# Shaping a helical minibinder against a DUF6438 protein

The surface that the binder covers is built largely from loops. It includes exposed phenylalanines, a glycine-rich stretch with accessible backbone, and a proline-rich segment near the end of the chain. It belongs to a DUF6438 domain-containing protein from Mucilaginibacter, and the sequence used here may represent a single domain.

Target sequence: MFFTILFFLAACNKQSGRNNEITKIEIATGGCFGPCQSTVVSIDSSLSYKYWGGGLSFILPSDTGKKEKLLGYYSAKISRAFWDTLNMKLEHISYKHLDTIYQHSVDDQSLEVFIHYGNKVKRIKAQSASLPDGVGEVLYYIIRSYKIVKPKPTRDTFRFESVQRPFPAPDVRGIRFPPPTKMETGE

The binder has 63 residues and meets this surface with two helices.

Starting design: SKLAHYRFMYRMYHARYSTLYYYAVANGASEQVRYALLHNLEQYEKYHALYRKELKEWRRRNQ

Predicted complex (target, then binder):
Amino acid sequence: MFFTILFFLAACNKQSGRNNEITKIEIATGGCFGPCQSTVVSIDSSLSYKYWGGGLSFILPSDTGKKEKLLGYYSAKISRAFWDTLNMKLEHISYKHLDTIYQHSVDDQSLEVFIHYGNKVKRIKAQSASLPDGVGEVLYYIIRSYKIVKPKPTRDTFRFESVQRPFPAPDVRGIRFPPPTKMETGE
Amino acid sequence: SKLAHYRFMYRMYHARYSTLYYYAVANGASEQVRYALLHNLEQYEKYHALYRKELKEWRRRNQ
């Protein structure tokens, strides 16, 4: 019965792992009212994973803990299976038909999404709480994928497509912070 | 209302910036504290500007 086995292997080679449309996924996150980390993740069809982690938008002065967050530049190679998973998740939310803007008047974490497919780019600007539930789950799976991929630190720097903030992050050590302005009475 | 919302937001960011600022003056500022200072300052300035613009518009309408 070798022909049955060989035919089954040939059918597997026709596999649904054809994620040929999407060539690159990039998601940038900004600050929020809470302790949101500014990050960028960029993943492409060459199985390259690039990540940048910036500072938090808020931190209590007494809060020394924090940890699962990566600071600076990181990279890795991902598995083909992980790339296929990302493509399946994006197809499931019909990424091509999403709106380009999802925002309400709240100060939730800002996002900027770039999905390259063929010769096109889907660009989405959003606030996290304004995303449809299924969409938010997929985007944050990708944003938090560093916990799965566990990329390694690199001295390389990467350019990213996001314009939510200057890249690389500004050197905050040279910034002079003015004293708080006095609040106006009754204002 | 839009006016009340912007007023609430800039006052909140002012309070948070003030907390971080005086902590940094007393104890020094790590890079993380400096990132937080920057974010809260920028948000304060954004909502303060939105508030002042909306207030000017409201005053014009109520003249």

All structures and outcomes below are computed predictions, and none has been confirmed by experiment. Each variant is made from, and compared with, the best design so far, called the reference. The starting design is the first reference.

## The second helix and the loops around it

The binder bearing Q to M at position 32 and A to L at position 36 is predicted to engage the target less tightly than the reference does. Both positions lie on the second helix. Binder Q32 hydrogen bonds to the backbone of target L56 and rests against target L71, while binder A36 only grazes target residues L56 to I59. The variant cannot be placed reliably on the target. Methionine lacks the glutamine amide and leucine may crowd the loop, but their effects cannot be separated.

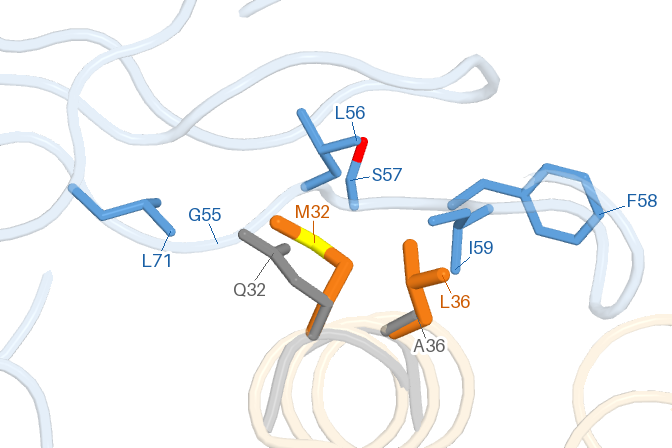
Q to M at position 32 and A to L at position 36, overlaid on the reference pose near target L56, F58 and L71, with old side chains gray, new ones orange and target residues blue. Each close-up shows one of several predicted models, with close polar atoms joined by dashes; some don't hold up in repeat predictions, and the text doesn't count them.

Taken as a pair, R to Q at position 34 and L to F at position 37 appear to disfavor predicted binding strongly. From the second helix, binder R34 hydrogen bonds to the backbone of target V172, R173 and I175, and both it and binder L37 lie against target F177. No dependable complex emerges for the variant. Glutamine is probably too short to reproduce the arginine's bonds, and phenylalanine may fit poorly in the leucine's place.

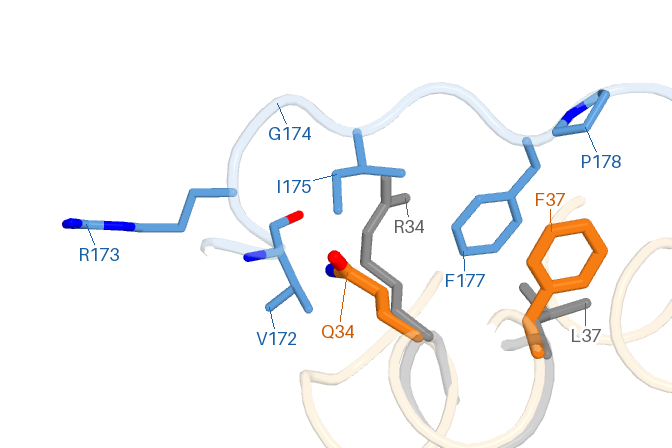
R to Q at position 34 and L to F at position 37, beside target V172, R173, I175 and F177.

Against the reference, Y to E at position 21 with Q to E at position 32 is predicted to leave a far poorer binder. Binder Y21, on the first helix, lies across target P178, P179 and P180, and binder Q32 bonds to the backbone of target L56. The variant's placement is uncertain. Aromatic rings stack well on prolines, whereas glutamate offers neither a ring at position 21 nor a side-chain hydrogen bond donor at position 32. Either loss could contribute.

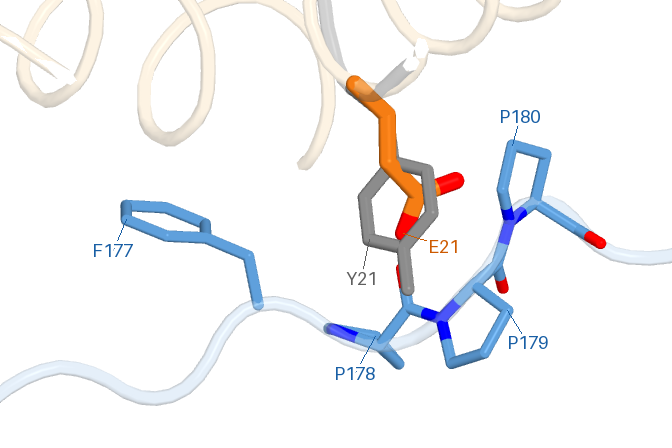
Y to E at position 21, overlaid on the reference pose beside target F177 and P178 to P180.

Consider N to V at position 40, which tends to worsen modelled binding. Binder N40, on the second helix, hydrogen bonds to the backbone of target S57, and with valine the binder has no well-defined position. Because this mutation stands alone, the loss belongs to this site. A plausible reason is that valine's side chain cannot make the bond, leaving a backbone group without its partner.

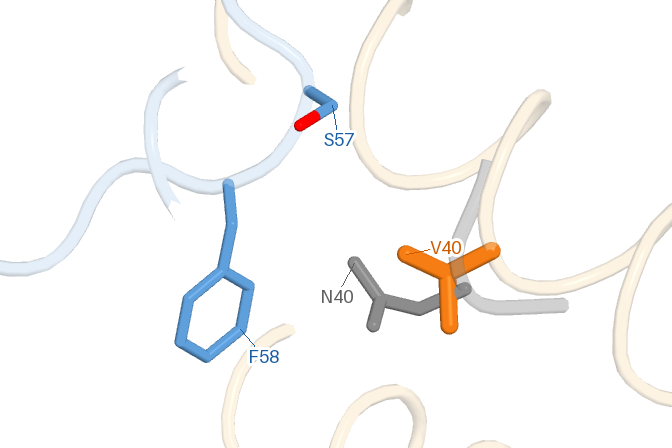
N to V at position 40, next to target S57 and F58.

Against the reference, Y to L at position 35 with L to S at position 38 likely loses on predicted binding. On the second helix, binder Y35 touches target G55 and V172, while binder L38 nestles against target I175 and F177. The variant yields no trustworthy arrangement. Both mutations shrink a side chain and serine adds polarity, so reduced nonpolar contact at either site is a reasonable explanation.

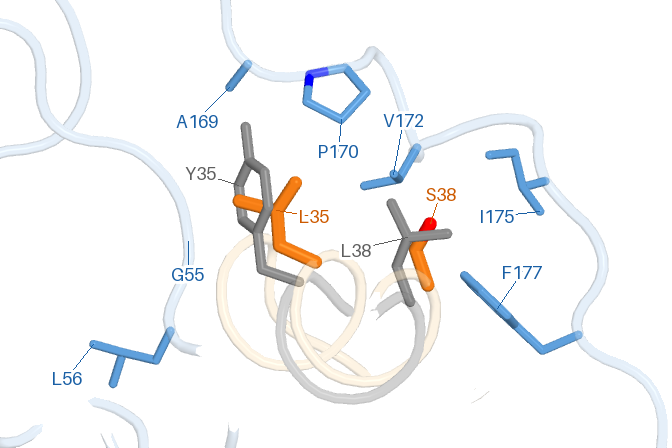
Y to L at position 35 and L to S at position 38, among target G55, V172, I175 and F177.

The binder bearing A to Y at position 36 is expected to engage the target less tightly than the reference does. The alanine only brushes target L56, S57, F58 and I59, which might suggest a space to fill, yet the tyrosine variant finds no convincing fit. Together with the earlier leucine variant, this suggests that the helix passes too close to the loop to admit a large side chain.

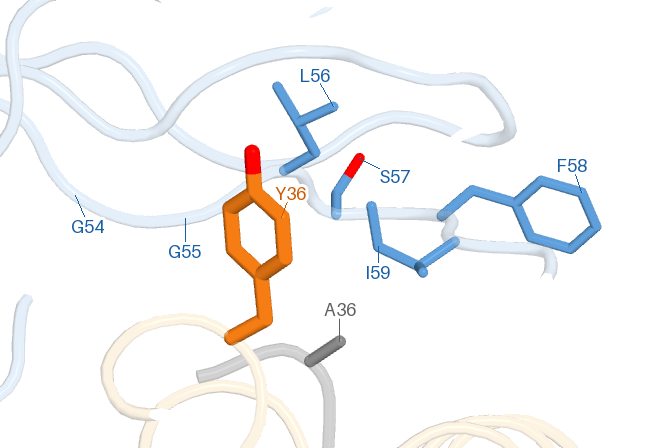
A to Y at position 36, facing target residues G54 to I59.

## Both helices, from target F33 to the proline-rich segment

Taken together, Y to V at position 13 and Y to L at position 47 appear to be roughly neutral for predicted binding. Binder Y13, on the first helix, skims target C32, F33 and D107, and binder Y47, on the second, skims that same aspartate. Both replacements settle against target F33. Elsewhere, binder H48 gains a hydrogen bond and binder R52 a salt bridge, each with target E184. These added contacts bring no clear benefit, and the mutations are not carried forward.

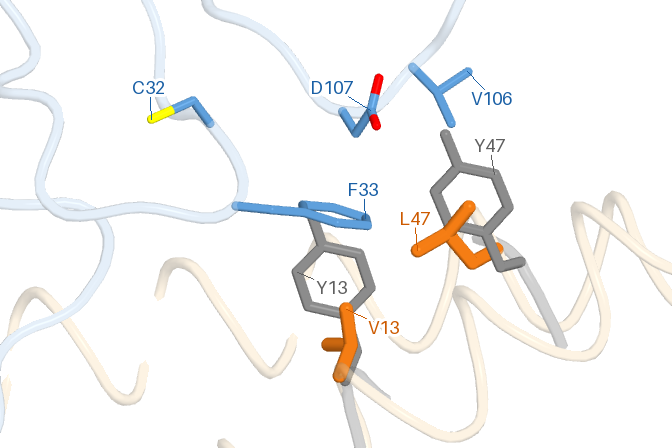
Y to V at position 13 and Y to L at position 47, near target C32, F33 and D107.

Against the reference, H to Y at position 5 with Y to K at position 35 is predicted to give a much poorer binder. Binder H5, early in the first helix, makes no lasting contact, whereas binder Y35 meets target G55 and V172. The variant cannot be positioned with confidence. Suspicion falls on the exchange of a flat ring for a flexible, charged lysine, although position 5 is not ruled out.

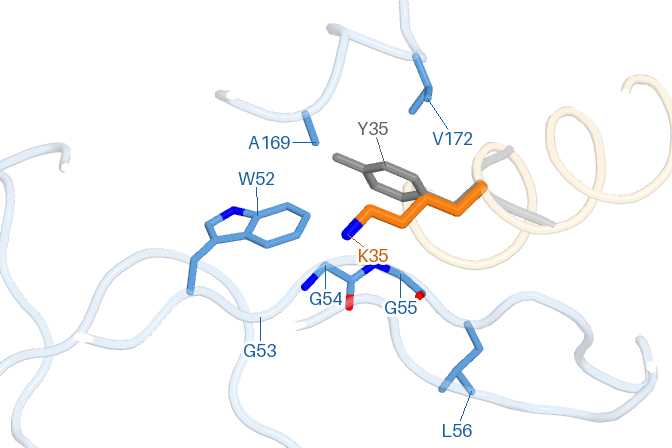
Y to K at position 35, overlaid on the reference pose near target W52, G55 and V172.

Consider H to D at position 14 with R to K at position 52, a pairing that tends to worsen computed binding. Binder H14, on the first helix, hydrogen bonds to the backbone of target T181 and leans on target M183. Binder R52, on the second, has no steady partner. The variant's binding geometry is unresolved. The aspartate seems the likelier cause, being shorter than histidine and ill suited to lying against methionine.

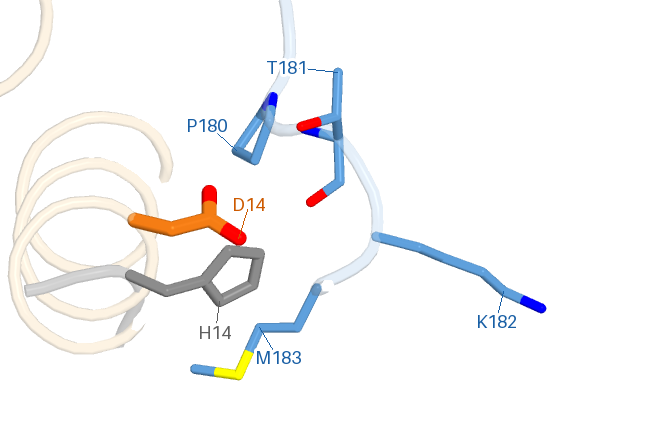
H to D at position 14, beside target T181 and M183.

Against the reference, M to R at position 12 with R to L at position 52 likely wins on predicted binding. On the first helix, binder R12 keeps the methionine's contact with target F33 and adds a salt bridge to target D107. Binder L52, like the arginine it replaces, has no steady contact, and binder Y10 gains a hydrogen bond to target E187. Arginine plausibly suits position 12 because its long stem can lie on a ring while its tip reaches an acid, though position 52 may also contribute. Both mutations enter the new reference.

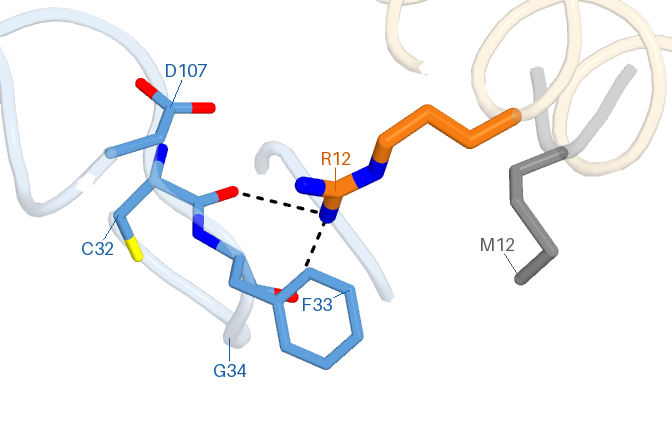
M to R at position 12, near target F33 and D107.

## The edges of the interface

The binder bearing E to R at position 42 is predicted to engage the target less tightly than the reference does. Neither side chain makes a persistent target contact from this site on the second helix. Binder Y10 loses its new bond to target E187, but the contacts do not clearly explain the result. Repulsion from nearby target R165 is one possibility.

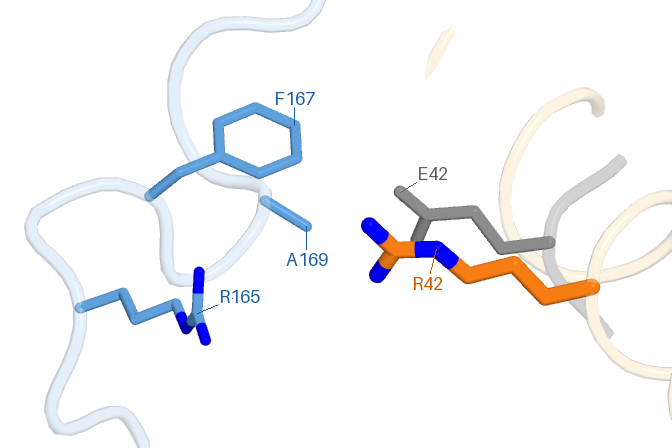
E to R at position 42, with target R165, F167 and A169.

Taken on its own, Y to W at position 23 appears to be about neutral for modelled binding. Either ring on the first helix rests against target P61, so the larger one seems to add little. The bond from binder Y10 to target E187 disappears here too, which argues against its being decisive. The reference keeps its tyrosine.

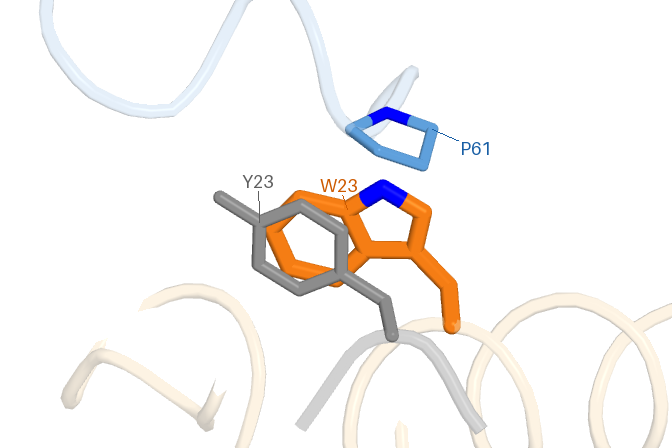
Y to W at position 23, beside target P61.

## Target V172 and the glycine-rich stretch

Against the reference, Y to I at position 21 with R to Q at position 34 is predicted to leave a far weaker binder. In the reference, binder Y21 covers target P178 to P180, while binder R34 bonds to the backbone of target V172 and I175 and lies along target F177. No reliable placement is found for the variant. Each position has now figured in two large losses, which suggests that both matter, although neither is mutated alone.

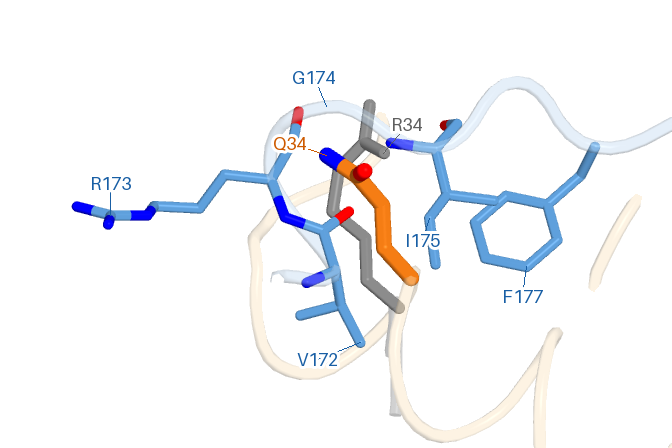
R to Q at position 34, overlaid on the reference pose beside target V172, R173, I175 and F177.

Consider Y to W at position 35, which tends to improve predicted binding. In the current reference, binder Y35 contacts target W52, G54, G55 and V172. Tryptophan keeps these partners and also reaches target R165. Binder A36 now meets target F58, while binder Y10 loses its bond to target E187. Glycines leave a strand's backbone open, and a broad ring probably covers it well, a reading consistent with the poorer leucine and lysine variants. W35 is carried into the new reference.

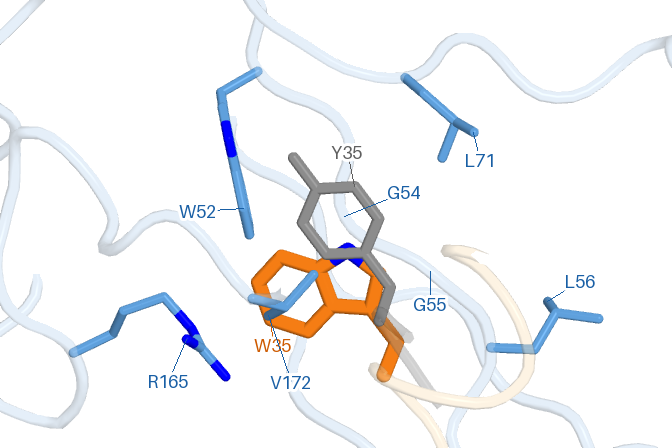
Y to W at position 35, among target W52, G54, G55, R165 and V172.

Against the reference, Q to D at position 32 with H to F at position 39 likely wins on computed binding. Binder Q32 touches target G55, L56 and I59 and bonds to the L56 backbone; aspartate trades these contacts for a salt bridge with target K69. Farther along the second helix, binder F39 keeps the histidine's contacts with target G31 and S57 but gives up its bond to the backbone of target C32. The gain could come from the charge pair, the less polar ring, or both. The earlier glutamate at position 32 accompanied the loss of binder Y21, so it is no clean test of an acid here. Both mutations are kept.

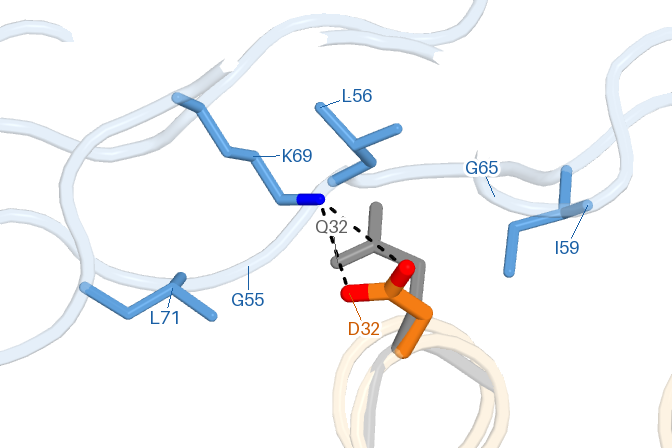
Q to D at position 32, near target L56, I59, K69 and L71.

## The interface as a whole

This variant is the best design overall, with a confidently modelled interface and far better predicted binding than the start. It carries M to R at position 12, Q to D at position 32, Y to W at position 35, H to F at position 39 and R to L at position 52.

Final design: SKLAHYRFMYRRYHARYSTLYYYAVANGASEDVRWALLFNLEQYEKYHALYLKELKEWRRRNQ

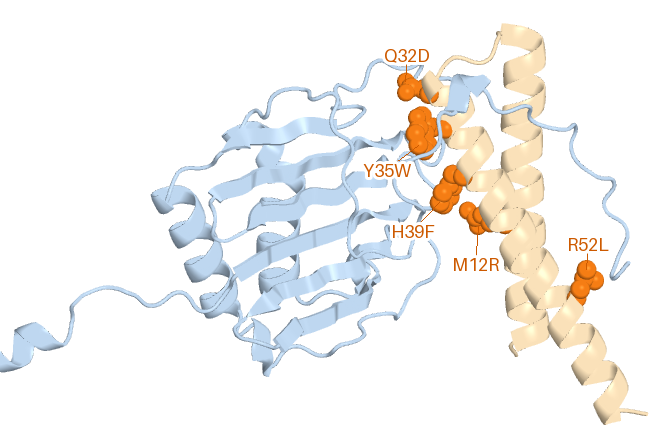
The final complex, with the target pale blue, the binder pale orange and side chains that differ from the start as orange spheres.

On the binder's first helix, the predictions favor retaining aromatic Y17 and Y21 against the target's prolines, H14 at the backbone of target T181, and R16 against target F33 and F58. Binder R12 also covers target F33, although its salt bridge is absent from the final model.

On the second helix, the clearest evidence favors a broad aromatic ring at position 35, a small residue at 36 and a hydrogen-bonding asparagine at 40. Paired mutations lend weaker support to aspartate at 32 near target K69, arginine at 34 for backbone bonding, leucines at 37 and 38 against target F177, and phenylalanine at 39.

The predictions disfavor bulk at binder position 36, valine at 40 and arginine at 42. Less directly, they argue against acids at 14 and 21, a shorter side chain at 34, and removal of the rings at 21 and 35. Overall, they favor a binder that lays flat rings over this target's prolines and glycines and offers well-placed polar groups to its loop backbone.